# Minibinder variants against a Bacillota oxidoreductase domain

The surface covered by the binder combined a largely hydrophobic group of helices with the edge of a neighbouring beta sheet and its flanking loops. It belonged to a pyruvate/ketoisovalerate oxidoreductase catalytic domain-containing protein from Bacillota. The 85-residue minibinder laid its first two helices against the target's helices and ran its first strand along the sheet.

Target sequence: MDNSGIIVIDSSIEVKCTENLNIYKFPIINSSKEVTGSYVSANMVALGVISQLVKDVDIENIKKSIVKRVPKGTQESNIKAFEKGIELFRNNIDVNH

Starting binder: SLEKIMEKIIEFLIDAQNKGYVAVAVIEFLKQSDDLREDLLKAMEKGKARIGFIVMKEKDPKELSKYILEERKKKYPDRVYFDFN

Backbone model:
Amino acid sequence: MDNSGIIVIDSSIEVKCTENLNIYKFPIINSSKEVTGSYVSANMVALGVISQLVKDVDIENIKKSIVKRVPKGTQESNIKAFEKGIELFRNNIDVNH
Amino acid sequence: SLEKIMEKIIEFLIDAQNKGYVAVAVIEFLKQSDDLREDLLKAMEKGKARIGFIVMKEKDPKELSKYILEERKKKYPDRVYFDFN
């Protein structure tokens, strides 16, 4: 079996073992700081990237889940981080197909 | 199903964030063309793609390795994890 694959990882992470893997780095952690002022929402940036990998995903339903589950007073920041993750993926992958 | 997997990913990422962990996605699939996005989407539909996470707590890389190993054993046992030491 050819074990070729793709790793999507934050650009600040050093990866030491990548045999037969293609690595695509996104500035996930720094993007959280950039759009929210804090590194706390990095997982929402990652979620935004992942949401673009799933066919027929309901973006508005994901946003509702974020608002429901994140700590009170952080809803807007986490939504901004999620939306940034979507932008990161679209800017780094050709979508003209 | 992909919808059920996505719901679990959402819960996992938010729960990890609430505990102060950073999760980094690792996505594995067979590259078959120059169209990365199309290859991945087809692999996801056929159940031939794997999504895992490297979870970081900045102070303890060995906890991160343990956390990734536990997730791989539960759902993606043949997935390779990375050591940041």

All structures and outcomes here were predicted by a model, and none was measured. Each mutant was made from the incumbent, the best design at that point, and compared with it. Target residues are always marked as such; the rest are the binder's.

## A16->N/I27->V/K31->H

Computed binding went down with A16->N/I27->V/K31->H. In the starting design, I27 in the first strand lay against target V8 and L53, while A16 and K31 only grazed the target. Shortening I27 may have loosened that packing, but the mutant could not be placed reliably, so the cause remained open. The start stayed the incumbent.

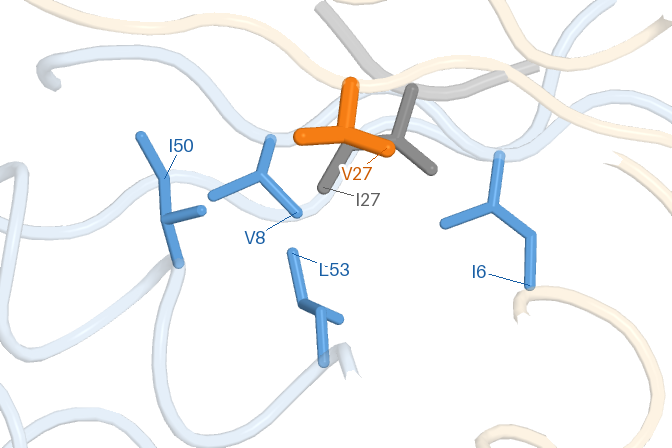
I27->V beside target I6, V8, I50 and L53, with the old side chain gray, the new one orange and target residues blue. The close-ups each come from a single predicted structure, whose polar contacts are dashed; a bond that most other predictions lack is treated as absent in the text.

## L40->F

L40->F, in the second helix, was predicted to boost binding greatly. Leucine had touched target L53, whereas phenylalanine reached both target L53 and V54, probably covering this hydrophobic patch more fully. Elsewhere, K31 gained a backbone hydrogen bond to target S4, although I9 and M56 lost contacts. This mutant became the incumbent.

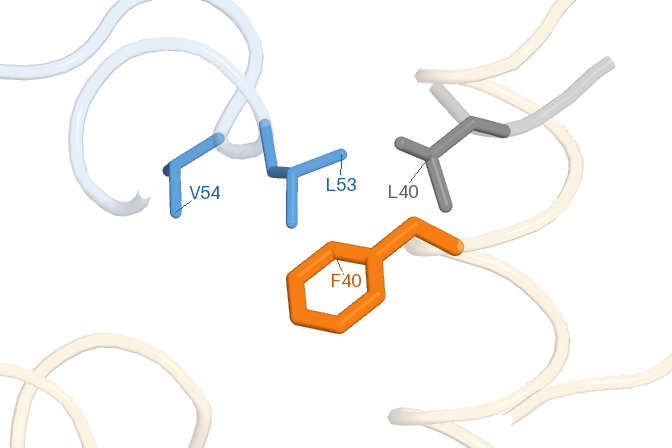
L40->F with target L53 and V54.

## R37->P

With R37->P, computed binding fell sharply. From the second helix, arginine had hydrogen-bonded to the backbone of target Q52 and rested against target L53, K55 and F89. Proline held no lasting contact and may also have distorted the helix, since neighbouring L36 lost its contact with target I93.

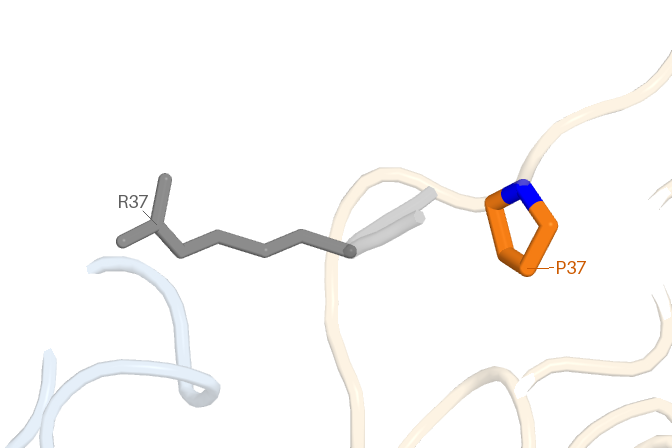
R37->P, with the old binder laid onto the new pose and no target residue near enough to draw.

## V22->M/E38->D/F53->M

V22->M/E38->D/F53->M was predicted to diminish binding severely. M22 settled against target I29 and A42, but M53 barely reached target I50, where phenylalanine had packed. Position 38 had no stable contact in either form. The binder shifted and lost the backbone hydrogen bond between I27 and target V8, so disturbed strand pairing may have outweighed the added packing.

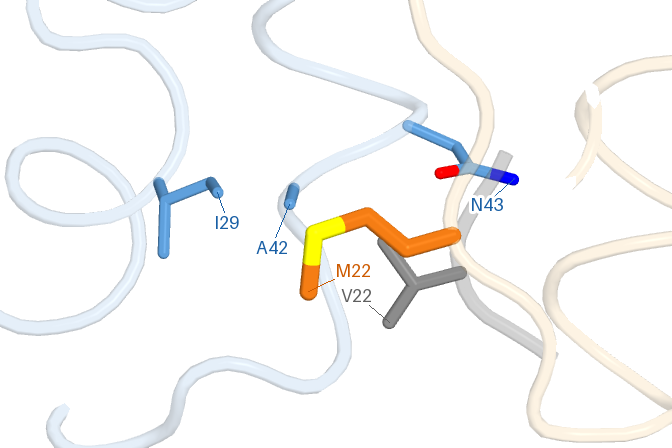
V22->M near target I29, A42 and N43.

## Q17->F/V22->Y/F29->V

Computed binding dropped steeply for Q17->F/V22->Y/F29->V. F17 spread over more of the target but gave up glutamine's hydrogen bond to target N78, and Y22 reached target Y39 and V40. V29 kept both its packing and its backbone bond with target I6. Meanwhile I27 lost target I50 and L36 lost target I93, suggesting that the new aromatic contacts came with a poorer fit elsewhere.

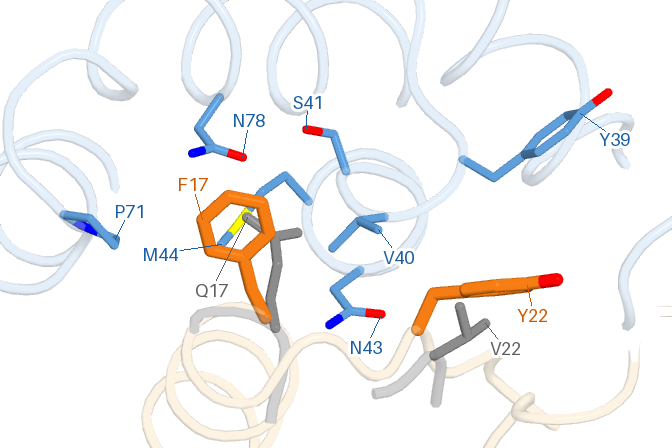
Q17->F and V22->Y among target Y39, V40, M44, P71 and N78.

## V22->H/A25->K/R37->N

V22->H/A25->K/R37->N sent computed binding far down. H22 bonded to the backbone of target Y39 and K25 met target I9, but N37 touched only target V54, abandoning arginine's bond to target Q52 and its wider packing. Either the shorter reach at 37 or a charge in the mostly nonpolar surroundings of 25 could have contributed.

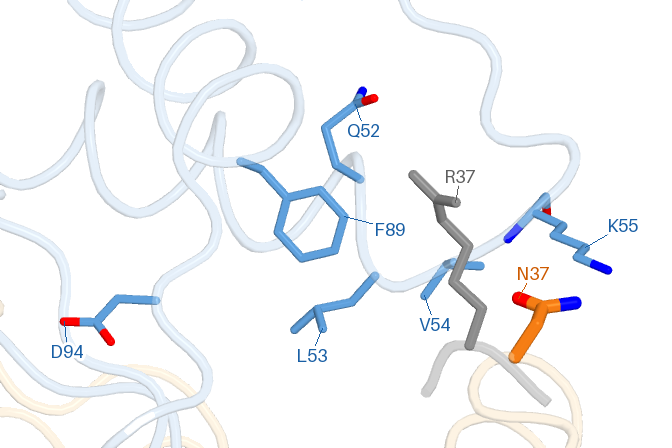
R37->N with target Q52, L53, V54, K55, F89 and D94.

## P61->F

P61->F, in the third helix, left computed binding about level. Proline had contacted target I29 and Y39, and phenylalanine kept only the former. E58 picked up target Y39 instead, so the contacts seemed to be redistributed without net benefit. The replacement was not carried forward.

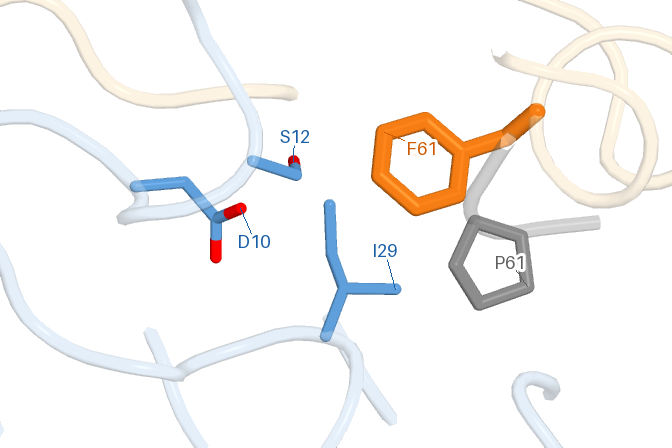
P61->F near target D10, S12 and I29, with the old binder laid onto the new pose.

## L13->P/K31->E/R37->V

L13->P/K31->E/R37->V was predicted to diminish binding greatly. L13 had engaged target N43 and L47, K31 target S4, I6 and N22, and R37 the patch around target Q52. No dependable pose emerged for the mutant. Proline inside the first helix was a plausible liability, though its effect could not be separated from the others.

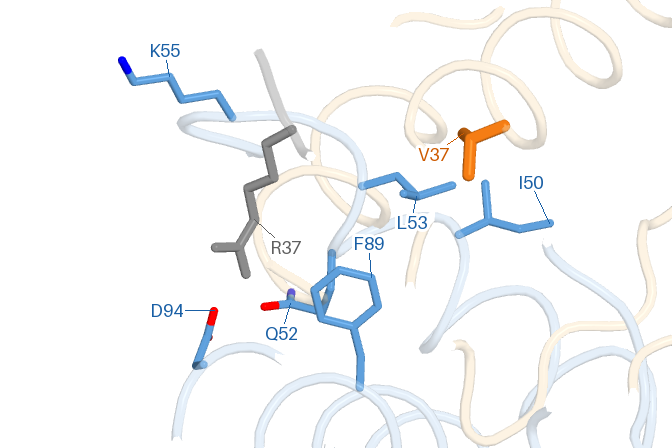
R37->V near target Q52, L53, F89 and D94, with the mutant laid onto the earlier design's pose.

## I14->S

Computed binding went down when I14->S was made in the first helix. Isoleucine had nestled among target M44, S65, I66 and R69, while serine reached only the last of these. A small polar side chain probably left this recess underfilled, and nearby Q17 also lost its contact with target M44.

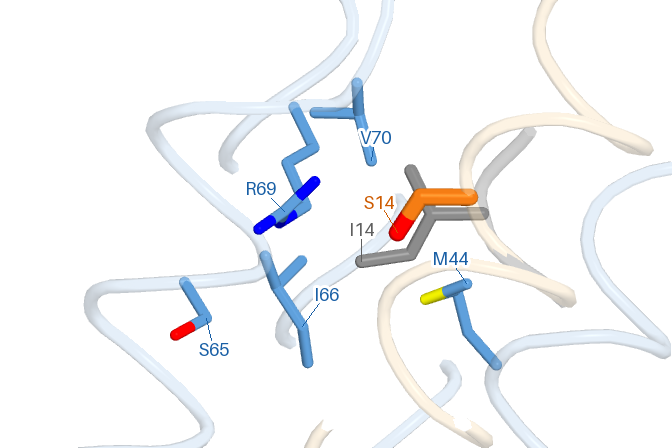
I14->S amid target M44, S65, I66, R69 and V70.

## A25->P/D35->N/P61->V

A25->P/D35->N/P61->V was predicted to boost binding. Alanine had only brushed the target's strand, whereas P25 fitted against target I28 and A46. Position 35 still made no stable contact, and V61 retained target I29 and Y39, with E58 and L64 gaining contacts nearby. The compact nonpolar ring at 25 offered a likely explanation, but no mutant isolated it. All three replacements joined F40 in the new incumbent.

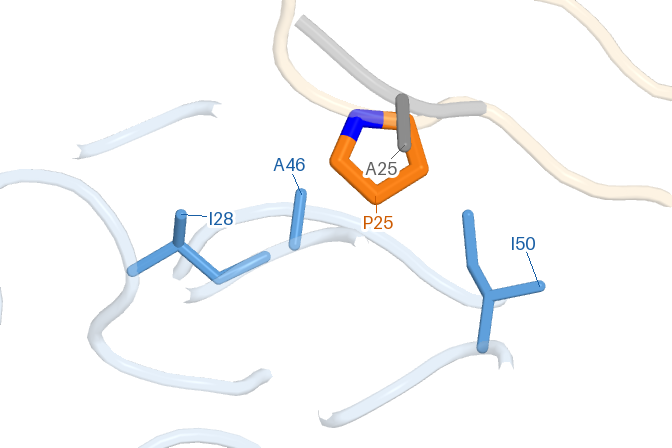
A25->P with target I28, A46 and I50.

## E11->D

E11->D made little difference to computed binding. Glutamate in the first helix had leaned on target R69, and aspartate formed a salt bridge with it. Such pairs often yield little at a protein surface, where water competes for both charges, which may have applied here. The incumbent kept E11.

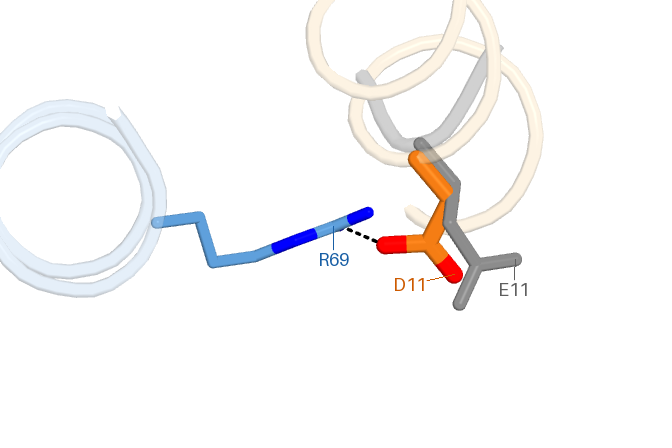
E11->D beside target R69.

## Q17->N

Computed binding held steady with Q17->N. The shorter amide kept target N43 but lost target V40 and M44 and the hydrogen bond to target N78; L13 also lost its backbone bond to target N43. New contacts from N18, V22 and E58 may have compensated. Q17 was retained, although its hydrogen bond appeared dispensable.

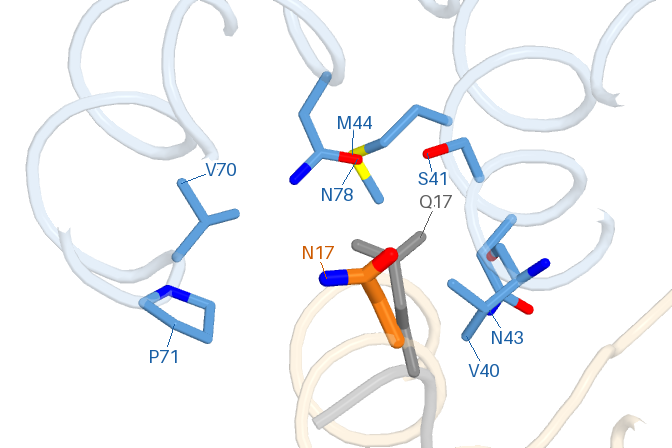
Q17->N near target V40, N43, M44 and N78.

## L30->E/R37->K/I68->T

L30->E/R37->K/I68->T was predicted to leave binding much the same and was not adopted. K37 preserved the bond to the backbone of target Q52 and the contact with target F89, while losing target L53 and the salt bridge that arginine made to target D94 in this incumbent. A long, positive side chain thus seemed sufficient. Position 30 remained peripheral, and T68 kept target E14 and K16.

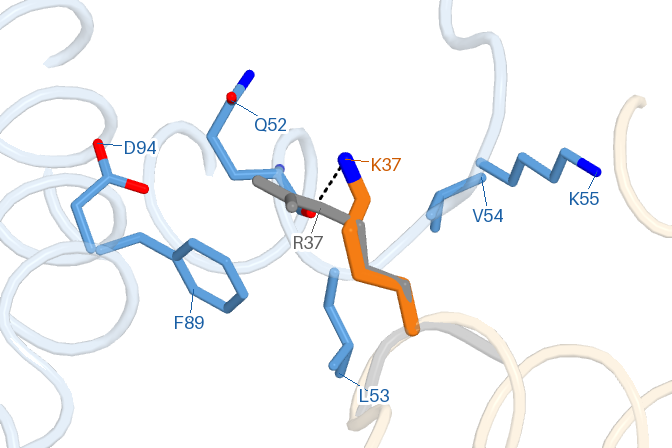
R37->K with target Q52, L53, F89 and D94.

## E11->D/D34->E/E63->T

With E11->D/D34->E/E63->T, computed binding hardly moved, and the incumbent stood. D11 again formed a salt bridge with target R69. Loop position 34 and third-helix position 63 had no persistent target contact before or after, consistent with their tolerance of change.

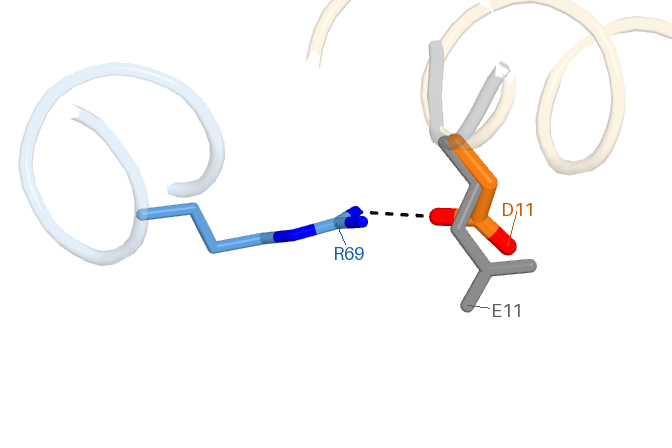
E11->D from this combination, with target R69.

## L13->V/A23->Q/K31->I

L13->V/A23->Q/K31->I was predicted to diminish binding sharply. V13 still touched target N43 but lost the backbone bond to it and no longer reached target L47. I31 lost the backbone bond to target S4 and only skimmed that region. Q23 kept its backbone bond to target N43 and added packing there. The losses pointed toward positions 13 and 31, without establishing which mattered more.

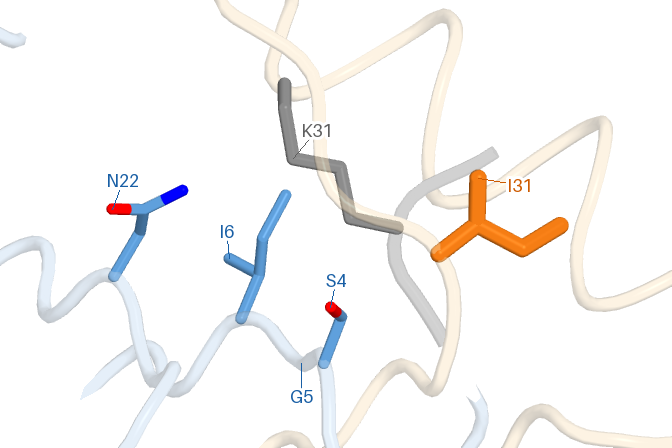
K31->I near target S4, G5, I6 and N22.

## I10->A/V24->P/L30->E

Computed binding was essentially unchanged by I10->A/V24->P/L30->E. A10 held target L47 but let go of target I62, position 24 exchanged target D10 for target I29, and E30 stayed at the margin. Either bulk at 10 mattered little or P24 offset its loss. None of these replacements was kept.

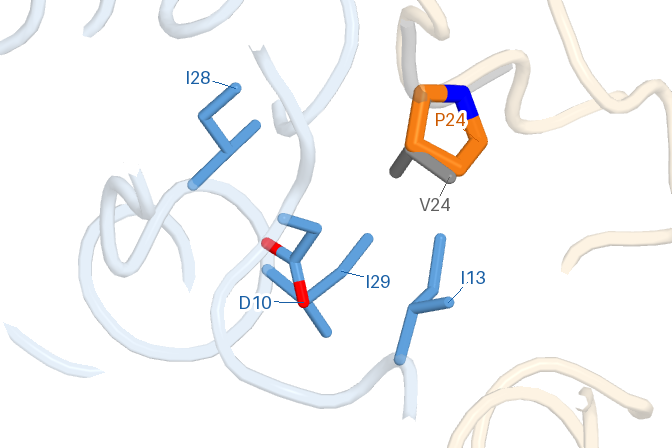
V24->P among target D10, I13, I28 and I29.

## L64->I

L64->I, in the third helix, was predicted to have little effect on binding. Isoleucine kept target S12, I13 and I29 and lost target D10. The two equally sized hydrophobic side chains appeared interchangeable here, and the incumbent retained leucine.

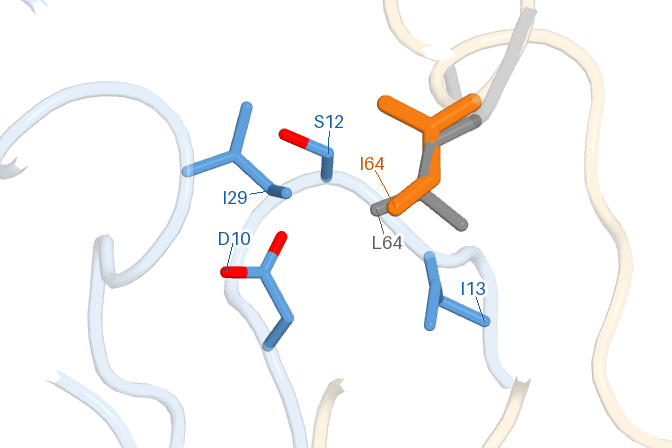
L64->I with target D10, S12, I13 and I29.

## E11->T

Computed binding stayed about level after E11->T, which was not adopted. Threonine maintained contact with target R69 and added a hydrogen bond to it, while P25 lost target A46. Together with the aspartate mutants, this suggested that position 11 did not need a negative charge.

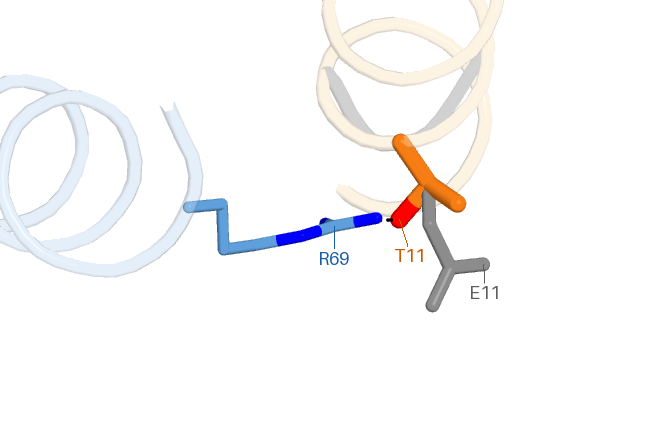
E11->T beside target R69.

## L36->E

L36->E drove computed binding far down. Leucine in the second helix had sat in a hydrophobic cluster of target I6, Y24, L53, F89 and I93, spanning sheet and helices. Glutamate kept no stable contact, probably because burying a carboxylate among these side chains was too costly.

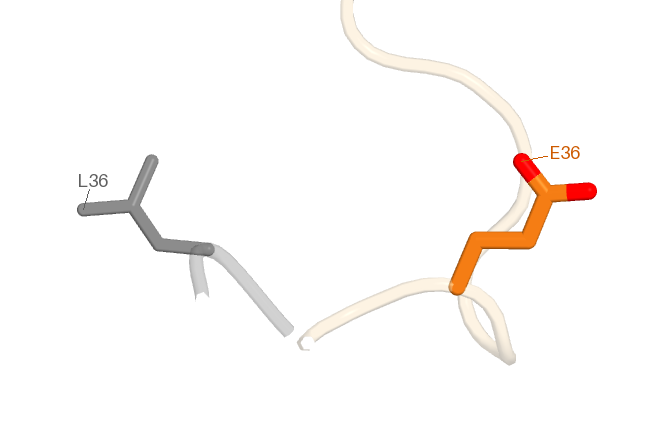
L36->E, with the old binder laid onto the new pose and no target residue within drawing range.

## A25->P/D35->N/L40->F/P61->V

The best design overall carried A25->P/D35->N/L40->F/P61->V. Its computed binding was far above that of the start, and its interface was predicted with confidence.

Final binder: SLEKIMEKIIEFLIDAQNKGYVAVPVIEFLKQSDNLREDFLKAMEKGKARIGFIVMKEKDVKELSKYILEERKKKYPDRVYFDFN

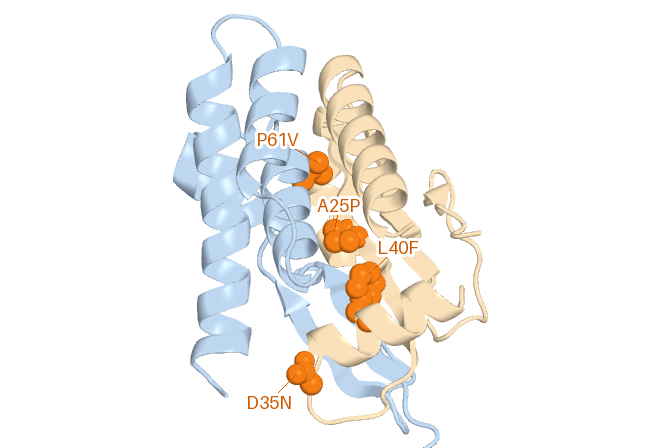
The whole final complex, with the target pale blue, the binder pale orange and side chains that differ from the start as orange spheres.

The predictions favored hydrophobic side chains on the binder's first two helices: an aromatic ring at 40 over target L53 and V54, leucine at 36 in the cluster around target F89, and isoleucine at 14 against target M44 and I66. Position 37 suited a long, positive residue, arginine or lysine, able to reach the backbone of target Q52.

Evidence from combined replacements was less direct. It favored proline at 25 against target I28 and A46, leucine at 13 on target L47, and I27 and F53 on target I50. It also supported preserving the backbone bonds from I27, F29 and K31 to target V8, I6 and S4, respectively. Positions 11, 61 and 64 tolerated the alternatives tried, and 17 accepted a shorter amide.

The predictions argued against a negative charge at 36, a small polar residue at 14 and proline at 37. Larger residues at 22 and shorter ones at 13 also warranted caution, having appeared only in combinations whose computed binding fell steeply. Extra contacts at the rim did not improve modelled binding when hydrophobic packing or strand pairing was lost alongside them.